The target is the FKBP-type peptidyl-prolyl isomerase domain of FK506-binding protein 4 from Dictyostelium discoideum. The binding site is a hydrophobic pocket with charged and proline-containing loops around its rim, and the binder is an antibody Fv.

Target sequence: GKKVGVKYIGKLTNGKTFDSSLRTPFTFRIGIREVIRGWDIGVASMKVGGKRRLTIPADLAYGRSGAPPSIPPNATLIFDVELVSCA

Starting Fv: VH: QVQLVQSGAEVKKPGSSVKVSCKASGGFSDSYVISWVRQAPGQGLEWMGGILFYYGTTNYAQKFQGRVTITADESTSTAYMELSSLRSEDTAVYYCARGNFLQRFFAFWGQGTLVTVSS VL: DIQMTQSPSSLSASVGDRVTITCRASQSVGDVLNWYQQKPGKAPKLLIYAADILQSGVPSRFSGSGSGTDFTLTISSLQPEDFATYYCQQMHSRSWTFGQGTKVEIK

Predicted complex (target, then binder):
């Protein structure tokens, strides 16, 4: 439920970037399904200043449907994340 | 606070085009989705399409494919929606809405732009 | 596209009543289902996301439930300011479609 700020870059397994927020931290409330489940799990244990690579299977991301046009069905997503704030 | 400010009302003739702007200010991410949603008088909300602002990737509702073009100008933080071959049934209030690709909801909405199509 | 069907299309209720609005998806949308409130002349306002999570600043009398294809918005004790039209929206996949709306009128 805490508000966190995260810088990130998200890629498909073929290396194609589908989303990023590298200059301005993306702010959201952790652990309450405000983002995909893989993020709630993967960011929850981070400490401020921490950096992590999250490899998120489709079941914890966008599933069989994907998120057209950027995320195909059954996609595994790779995020490099940096936790920059936690309140 | 995130604010979305849209361009003013327009009156258009059938067969013409309209281009509505949506300027975003504030916010907590370089990356966000701008969607366009319209509402005809007395009717419900109809999603038209959206754009991943920084990357320009677009997604259009099938109904509007071929008639709608959504673009973004990073330097002015402004998204645009252009609807062509206007008909009287395109008379509506057009809203822009902002979400983040990861969040899958739209928490921020523009004030709406009335587009009237009449001969 | 996934079709979202709301029921009822409109209803009249008194202050203090419990109001229930349903939303049915033509195929599963998991829990990626949002509820918006819209008052005349105003833009929609997000009330609930992920089927049952209350947006910050929304009164606790609003609640959501459901998953898959069947979803419910409940107002536990209707207030005069709740006179509005309510929309469900899926953002699971494909187009991000809205239900047709439910108008709530105060008797």
């Amino acid at each position: 439920g805490k508000k966190v700020g995260v810088k990130y870059i998200g890629k498909l397994t073929n290396g194609k970037t589908f989303d990023s927020s590298l200059r301005t931290p993306f702010t959201f409330r952790i652990g309450i399904r405000e983002v995909i489940r893989g993020w709630d799990i993967g960011v929850a244990s981070m400490k401020v200043g921490g950096k992590r690579r999250l490899t998120i299977p489709a079941d914890l991301a966008y599933g069989r449907s994907g998120a057209p046009p950027s995320i195909p069905p059954n996609a595994t997503l790779i995020f490099d994340v940096e936790l920059v704030s936690c309140a | 606070q995130v604010q979305l400010v849209q361009s003013g009302a327009e009156v258009k003739k059938p067969g013409s085009s309209v281009k509505v702007s949506c300027k975003a200010s504030g916010g907590f991410s370089d990356s966000y989705v701008i969607s366009w949603v319209r509402q005809a008088p007395g009717q419900g909300l109809e999603w038209m399409g959206g754009i991943l602002f920084y990357y320009g990737t677009t997604n259009y509702a099938q109904k509007f494919q071929g008639r709608v073009t959504i673009t973004a100008d990073e330097s002015t933080s402004t998204a645009y929606m252009e609807l062509s071959s206007l008909r009287s049934e395109d008379t509506a209030v057009y809203y822009c809405a902002r979400g983040n690709f990861l969040q899958r909801f739209f928490a921020f909405w523009g004030q709406g732009t009335l587009v009237t199509v009449s001969s | 596209d996934i079709q979202m069907t709301q029921s009822p299309s409109s209803l009249s209720a008194s202050v203090g009543d419990r109001v229930t609005i349903t939303c049915r998806a033509s195929q599963s949308v998991g829990d990626v289902l949002n509820w918006y409130q819209q008052k005349p002349g105003k833009a929609p306002k997000l009330l609930i996301y992920a089927a049952d999570i209350l947006q910050s600043g929304v009164p606790s009398r609003f609640s959501g439930s459901g998953s898959g294809t069947d979803f419910t918005l409940t107002i536990s004790s209707l207030q005069p300011e709740d006179f509005a039209t309510y929309y469900c929206q899926q953002m699971h996949s494909r187009s991000w479609t809205f239900g047709q709306g439910t108008k709530v009128e105060i008797k």

Antibody residues are labeled HC (heavy chain) or LC (light chain) and numbered sequentially along each chain; unlabeled residues belong to the target. Each candidate is compared with the reference, the best design so far, which is initially the starting Fv. All structures and effects described here come from computer models, and none has been checked by experiment.

## Candidate 1

HC Arg104Lys is predicted to leave binding essentially unchanged, so the reference stays. Lysine in this CDR-H3 position still lies against Tyr62 but lacks arginine's hydrogen bond to the Ala61 backbone. Bonds to Glu34 and Ser65 also disappear elsewhere, so the contacts alone do not explain the even result.

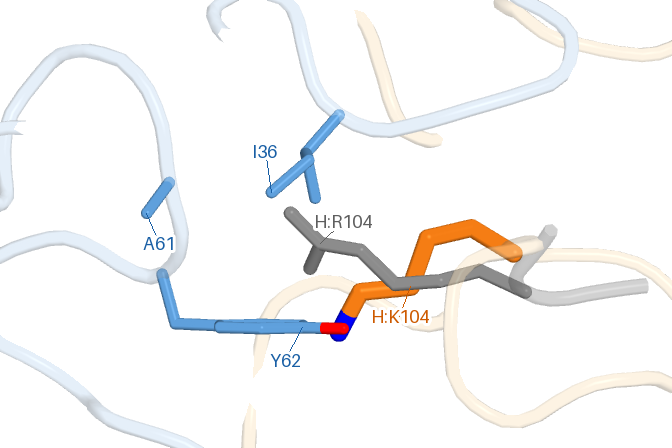
HC Arg104Lys near Ile36, Ala61 and Tyr62, with the old side chain gray, the new one orange and target residues blue. Only one of the repeated predictions is pictured each time, with dashes for its possible hydrogen bonds; a bond that most other predictions lack is treated as absent in the text.

## Candidate 2

HC Phe28Thr is predicted to improve binding and becomes the reference. The CDR-H1 phenylalanine only grazes Thr24 and Pro25, whereas threonine contacts Thr27 and forms a backbone-to-backbone hydrogen bond with Phe26. The smaller side chain may let the loop approach this strand. Meanwhile, HC Asn59 leaves Pro69, and LC Tyr49 switches its hydrogen bond from Arg29 to the Ile32 backbone.

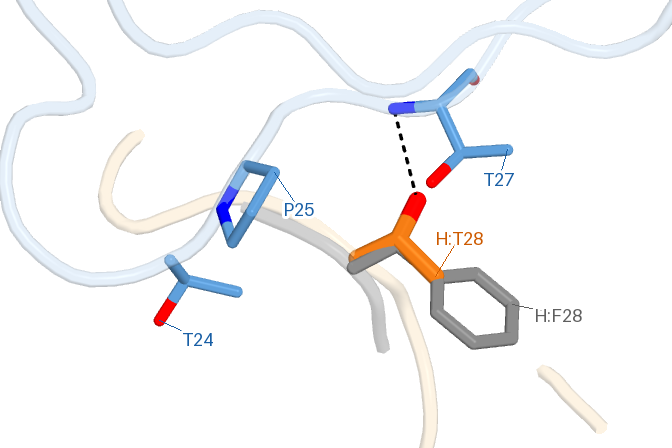
HC Phe28Thr beside Thr24, Pro25 and Thr27.

## Candidate 3

HC Leu52Tyr/Phe105Lys is predicted to destabilize the complex and is dropped. Neither residue at HC 52 makes much contact. In CDR-H3, phenylalanine rests against Glu34, but lysine finds no lasting partner despite its complementary charge. This loss, together with reduced CDR-H1 packing, may account for the result.

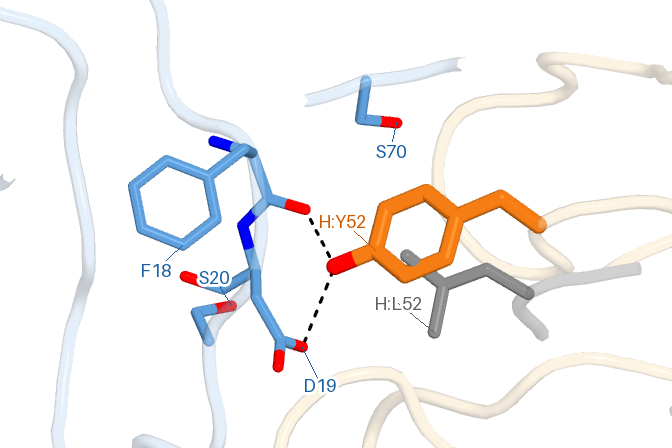
HC Leu52Tyr with Phe18, Asp19, Ser20 and Ser70.

## Candidate 4

With HC Tyr54Gln/Phe101Leu, binding is predicted to improve, and both mutations are kept. HC 54 remains peripheral. Leucine at HC 101 gives up phenylalanine's packing against Tyr62 and Ala67 but retains Phe18, Asp19, Ile71 and the backbone hydrogen bond to Tyr62. New heavy-chain contacts with Asp19, Pro69 and Ser70 suggest a reseating that offsets some light-chain losses, although neither mutation can be credited alone.

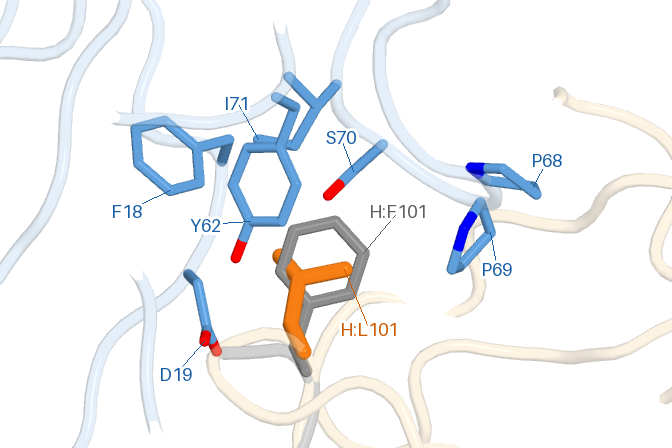
HC Phe101Leu among Phe18, Asp19, Tyr62, Pro69 and Ile71.

## Candidate 5

HC Tyr55Phe with LC His92Leu is predicted to stabilize the complex, giving a new reference. Removing the CDR-H2 hydroxyl costs a hydrogen bond to Ser20, but the ring now contacts Phe18 as well as Thr17 and Asp19, which may suit a less polar side chain. LC 92 bonds to Ser65 through its backbone, so that interaction survives the substitution.

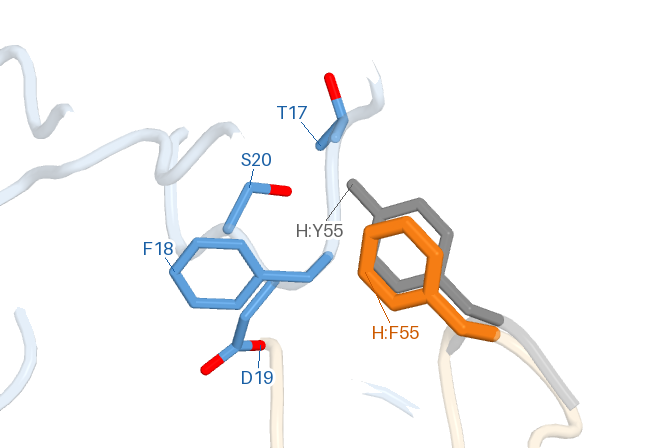
HC Tyr55Phe against Thr17, Phe18, Asp19 and Ser20.

## Candidate 6

HC Leu52Phe/Gly99Asn with LC Ile53Arg/Leu92Tyr is predicted to improve binding, and all four mutations enter the reference. HC Phe52 reaches Asp19, which leucine hardly touches, and LC Tyr92 adds packing against Ser65. HC 99 makes no persistent contact before or after.

LC Arg53 extends isoleucine's contact with Arg33 to include Ile32, although it brings two positive charges together. LC Tyr49 gains contacts with the same loop, and HC Gln54 bonds to the Ser20 backbone. Broader coverage of the rim plausibly outweighs the repulsion and a few lost heavy-chain contacts.

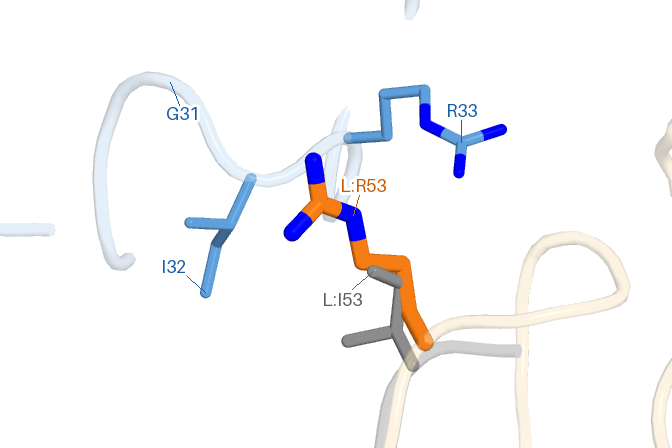
LC Ile53Arg beside Gly31, Ile32 and Arg33.

## Candidate 7

HC Ser31Gly/Leu101Val with LC Tyr92Gly/Arg94Ser is predicted to impair binding and is set aside. All four side chains shrink. HC 31 exchanges its hydrogen bond to Asp19 for a backbone bond with Ser20, HC Val101 no longer packs against Asp19, and LC Gly92 keeps only its backbone bond to Ser65. LC 94 still contacts Pro68. The weakened hold on Asp19 is a likely contributor.

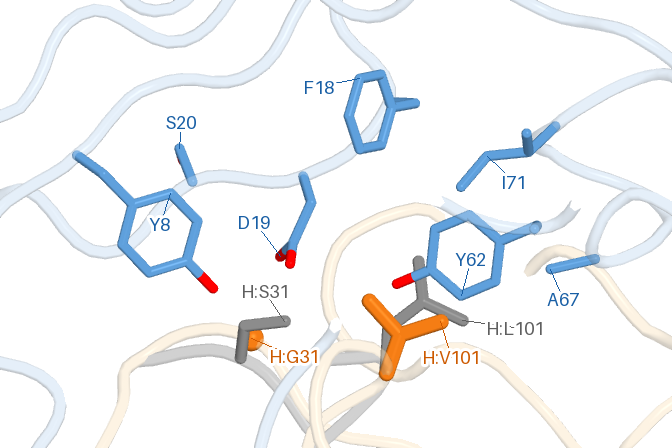
HC Leu101Val and HC Ser31Gly near Phe18, Asp19, Ser20 and Tyr62.

## Candidate 8

For HC Thr57Leu with LC Gln55Glu, the prediction is a destabilized complex, and the reference stands. Leucine meets Pro69 as threonine does, and contacts with Ser70 and Ile71 appear elsewhere. However, LC 55, previously without a stable contact, now places a carboxylate near Glu34. Repulsion may outweigh the added packing.

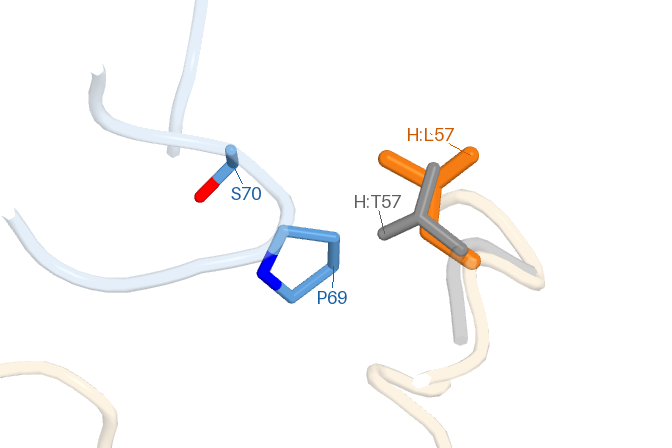
HC Thr57Leu next to Pro69 and Ser70.

## Candidate 9

HC Arg104Tyr is predicted to impair binding and is not kept. Locally, tyrosine preserves the Tyr62 contact, adds Ile36 and bonds to the Ala61 backbone. Farther away, HC Gln103 loses its hydrogen bond to Glu34 and LC Asp52 its salt bridge to Arg33. The ring may shift the Fv enough to disturb these polar interactions.

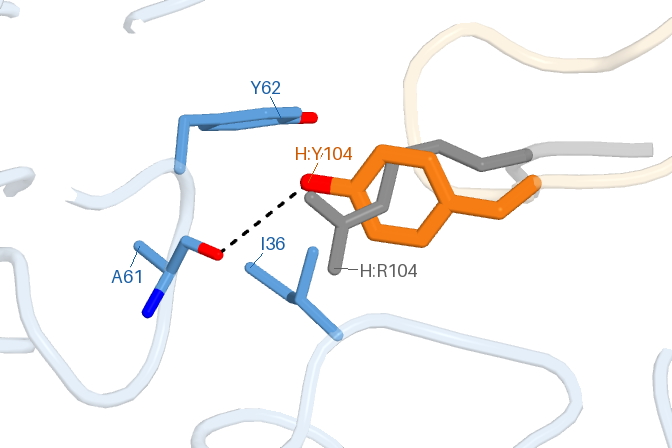
HC Arg104Tyr with Ile36, Ala61 and Tyr62.

## Candidate 10

HC Thr28Val/Ser31Phe/Asn59Tyr/Leu102Ile is predicted to destabilize the complex severely and is discarded. No reliable binding geometry emerges, so new contacts cannot be assigned. In the reference, HC 28 and HC 59 touch the target only lightly, HC Ser31 bonds to Asp19, and HC Leu102 fills the pocket formed by Tyr8, Phe26, Ile36, Trp39 and Phe79. Disrupting the latter two positions is a plausible cause.

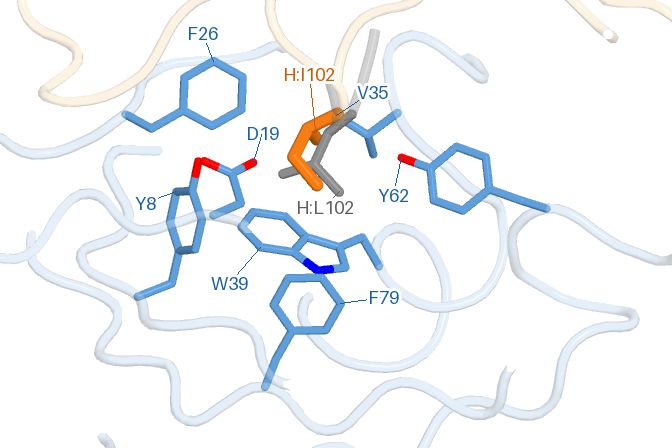
HC Leu102Ile with Tyr8, Phe26, Val35, Trp39 and Phe79.

## Candidate 11

LC Asp31Val is predicted to impair binding, so the aspartate stays. This CDR-L1 carboxylate forms salt bridges with both Arg33 and Arg37, whereas valine merely brushes Arg33. As a single mutation, it offers direct support for a negative charge facing these arginines.

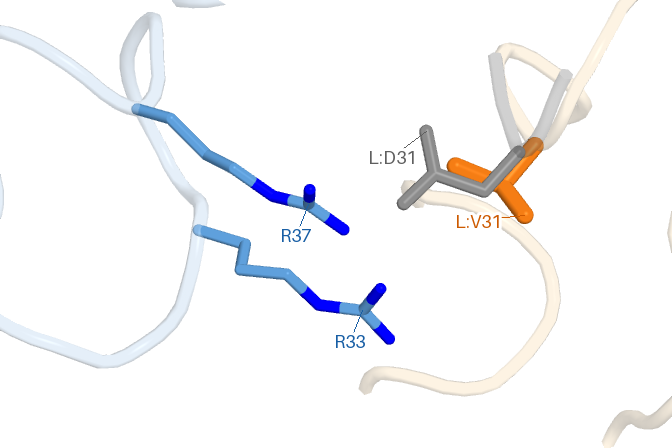
LC Asp31Val opposite Arg33 and Arg37.

## Candidate 12

A loss of stability is predicted for HC Ser29Asp with LC Gln55Glu, and neither is retained. HC 29 contacts Phe26 in either form, though an aromatic face is a poor partner for a carboxylate. LC Glu55 again lies near Glu34. Its recurrence strengthens the case for repulsion without isolating the effect.

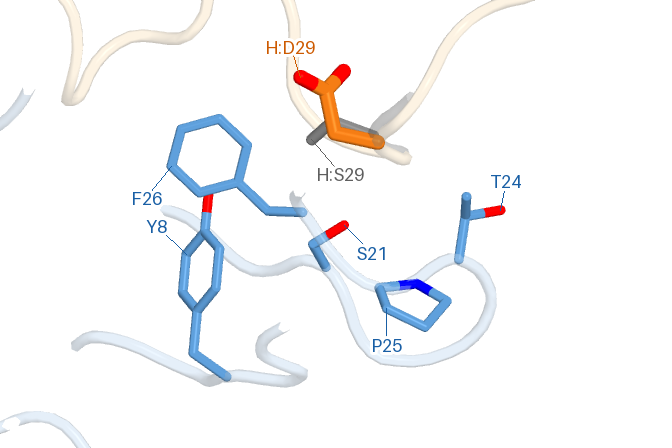
HC Ser29Asp near Ser21, Thr24, Pro25 and Phe26.

## Candidate 13

HC Phe53Pro with LC Arg94Thr is predicted to have little effect on binding, and the reference is unchanged. HC 53 has no regular target partner in either form, and threonine replaces arginine against Pro68. A new bond from HC Ser31 to Tyr8 may balance lost contacts with Ser21, Phe26 and Ser65.

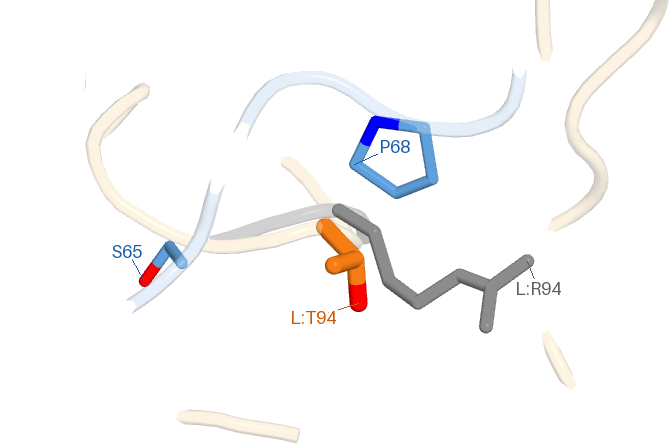
LC Arg94Thr beside Ser65 and Pro68.

## Candidate 14

HC Ser29Leu/Leu102Ile with LC Tyr49Asn/Tyr92Ser is predicted to impair binding greatly and is rejected. Isoleucine keeps the backbone bond with Ile36 but trades packing against Phe26 and Ile36 for Val35, suggesting that its β-branched shape fits the pocket differently. HC Leu29 also leaves Phe26, and neighboring HC Asp30 loses several hydrogen bonds.

LC Asn49 bonds to the Arg33 backbone instead of Ile32 but lacks tyrosine's packing against Arg33 and Glu34. LC Ser92 scarcely reaches Ser65. The damage is too widespread to assign to one mutation.

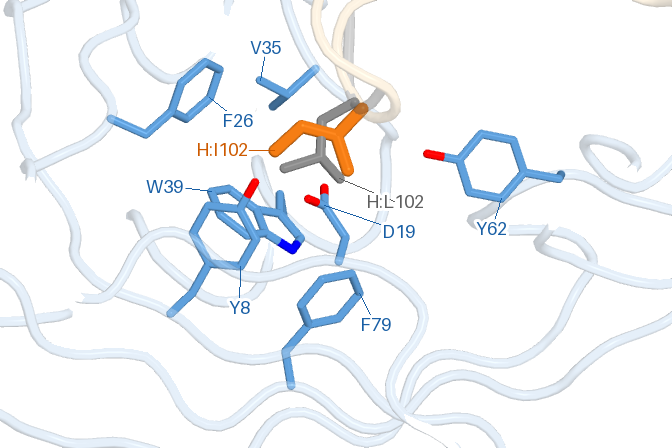
HC Leu102Ile among Tyr8, Phe26, Val35, Trp39 and Phe79.

## Candidate 15

HC Ser29Arg/Phe55Trp with LC Tyr49Ile/Arg53Lys is predicted to destabilize the complex and is not carried forward. HC Arg29 abandons Phe26 and approaches the like-charged Arg23, while HC Asp30 loses contacts along that loop. HC Trp55 exchanges packing against Thr17 and Phe18 for a bond to the Phe18 backbone. LC Ile49 retains only Glu34, and LC Lys53 hardly reaches Ile32, so the hold on Ile32 and Arg33 probably suffers too.

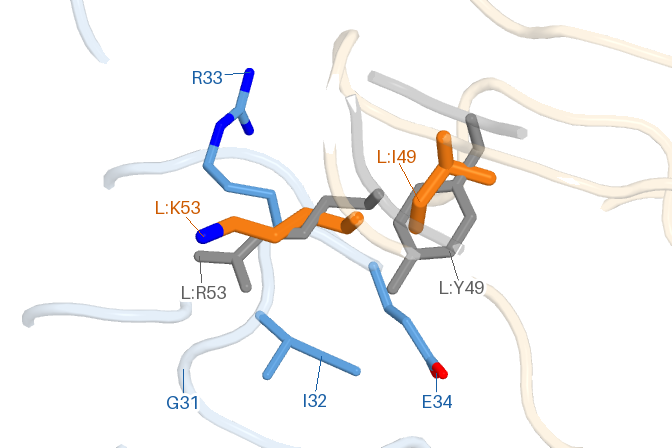
LC Tyr49Ile/Arg53Lys along Gly31, Ile32, Arg33 and Glu34.

## Candidate 16

HC Phe52Glu/Leu102Met with LC Ala50Val/Ser93Asp is predicted to impair binding sharply, leaving the reference in place. HC Glu52 replaces packing against Asp19 with a likely charge repulsion. Methionine occupies the pocket and adds Val35, but loses Tyr8 and the backbone bond with Ile36. LC 50 keeps its Arg33 contacts and LC 93 stays marginal, so the heavy-chain mutations are the stronger suspects, although LC Tyr49 and LC Tyr92 also lose hydrogen bonds.

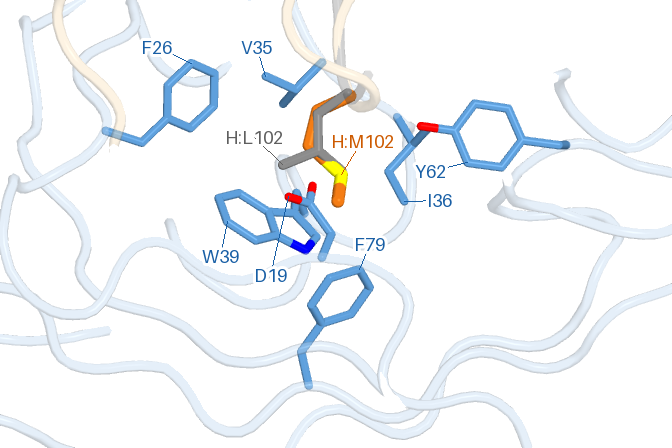
HC Leu102Met with Phe26, Val35, Ile36, Trp39 and Phe79.

## What the target favors

Candidate 6 is the best design overall, with a confidently modeled interface and far better predicted binding than the starting Fv. It carries HC Phe28Thr/Leu52Phe/Tyr54Gln/Tyr55Phe/Gly99Asn/Phe101Leu and LC Ile53Arg/His92Tyr.

Final Fv: VH: QVQLVQSGAEVKKPGSSVKVSCKASGGTSDSYVISWVRQAPGQGLEWMGGIFFQFGTTNYAQKFQGRVTITADESTSTAYMELSSLRSEDTAVYYCARNNLLQRFFAFWGQGTLVTVSS VL: DIQMTQSPSSLSASVGDRVTITCRASQSVGDVLNWYQQKPGKAPKLLIYAADRLQSGVPSRFSGSGSGTDFTLTISSLQPEDFATYYCQQMYSRSWTFGQGTKVEIK

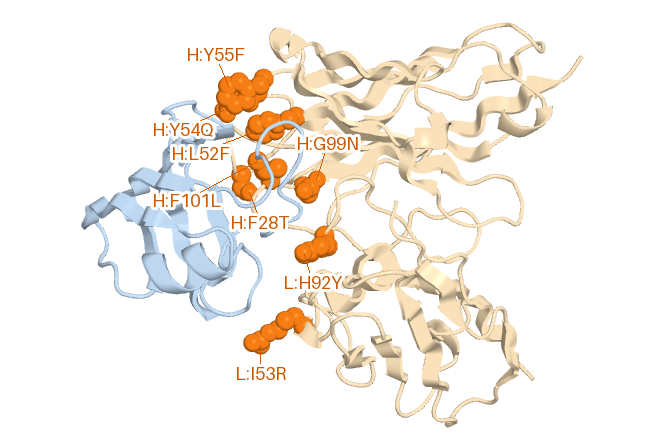
The final complex, with the target pale blue, the Fv pale orange and side chains that differ from the start as orange spheres.

The predictions favor leucine at HC 102 in the hydrophobic pocket, flanked by leucine at HC 101, glutamine at HC 103 for Glu34, and arginine or lysine at HC 104 against Tyr62. Every candidate replacing HC Leu102 fares far worse in the models, though always with other mutations present.

Around the rim, they favor small polar residues at HC 28, 29 and 31, with HC Asp30 bonding along the Ser21–Thr24 segment. The best design places aromatic rings at HC 52 and 55 over Thr17–Asp19, at HC 105 and LC 49 beside Glu34, and at LC 92 against Ser65. Acidic LC 31 and LC 52 suit Arg33, with LC Asp31 also reaching Arg37.

The models argue against acidic side chains facing Asp19 or Glu34, a positive charge beside Arg23, and added local contacts that cost polar interactions elsewhere.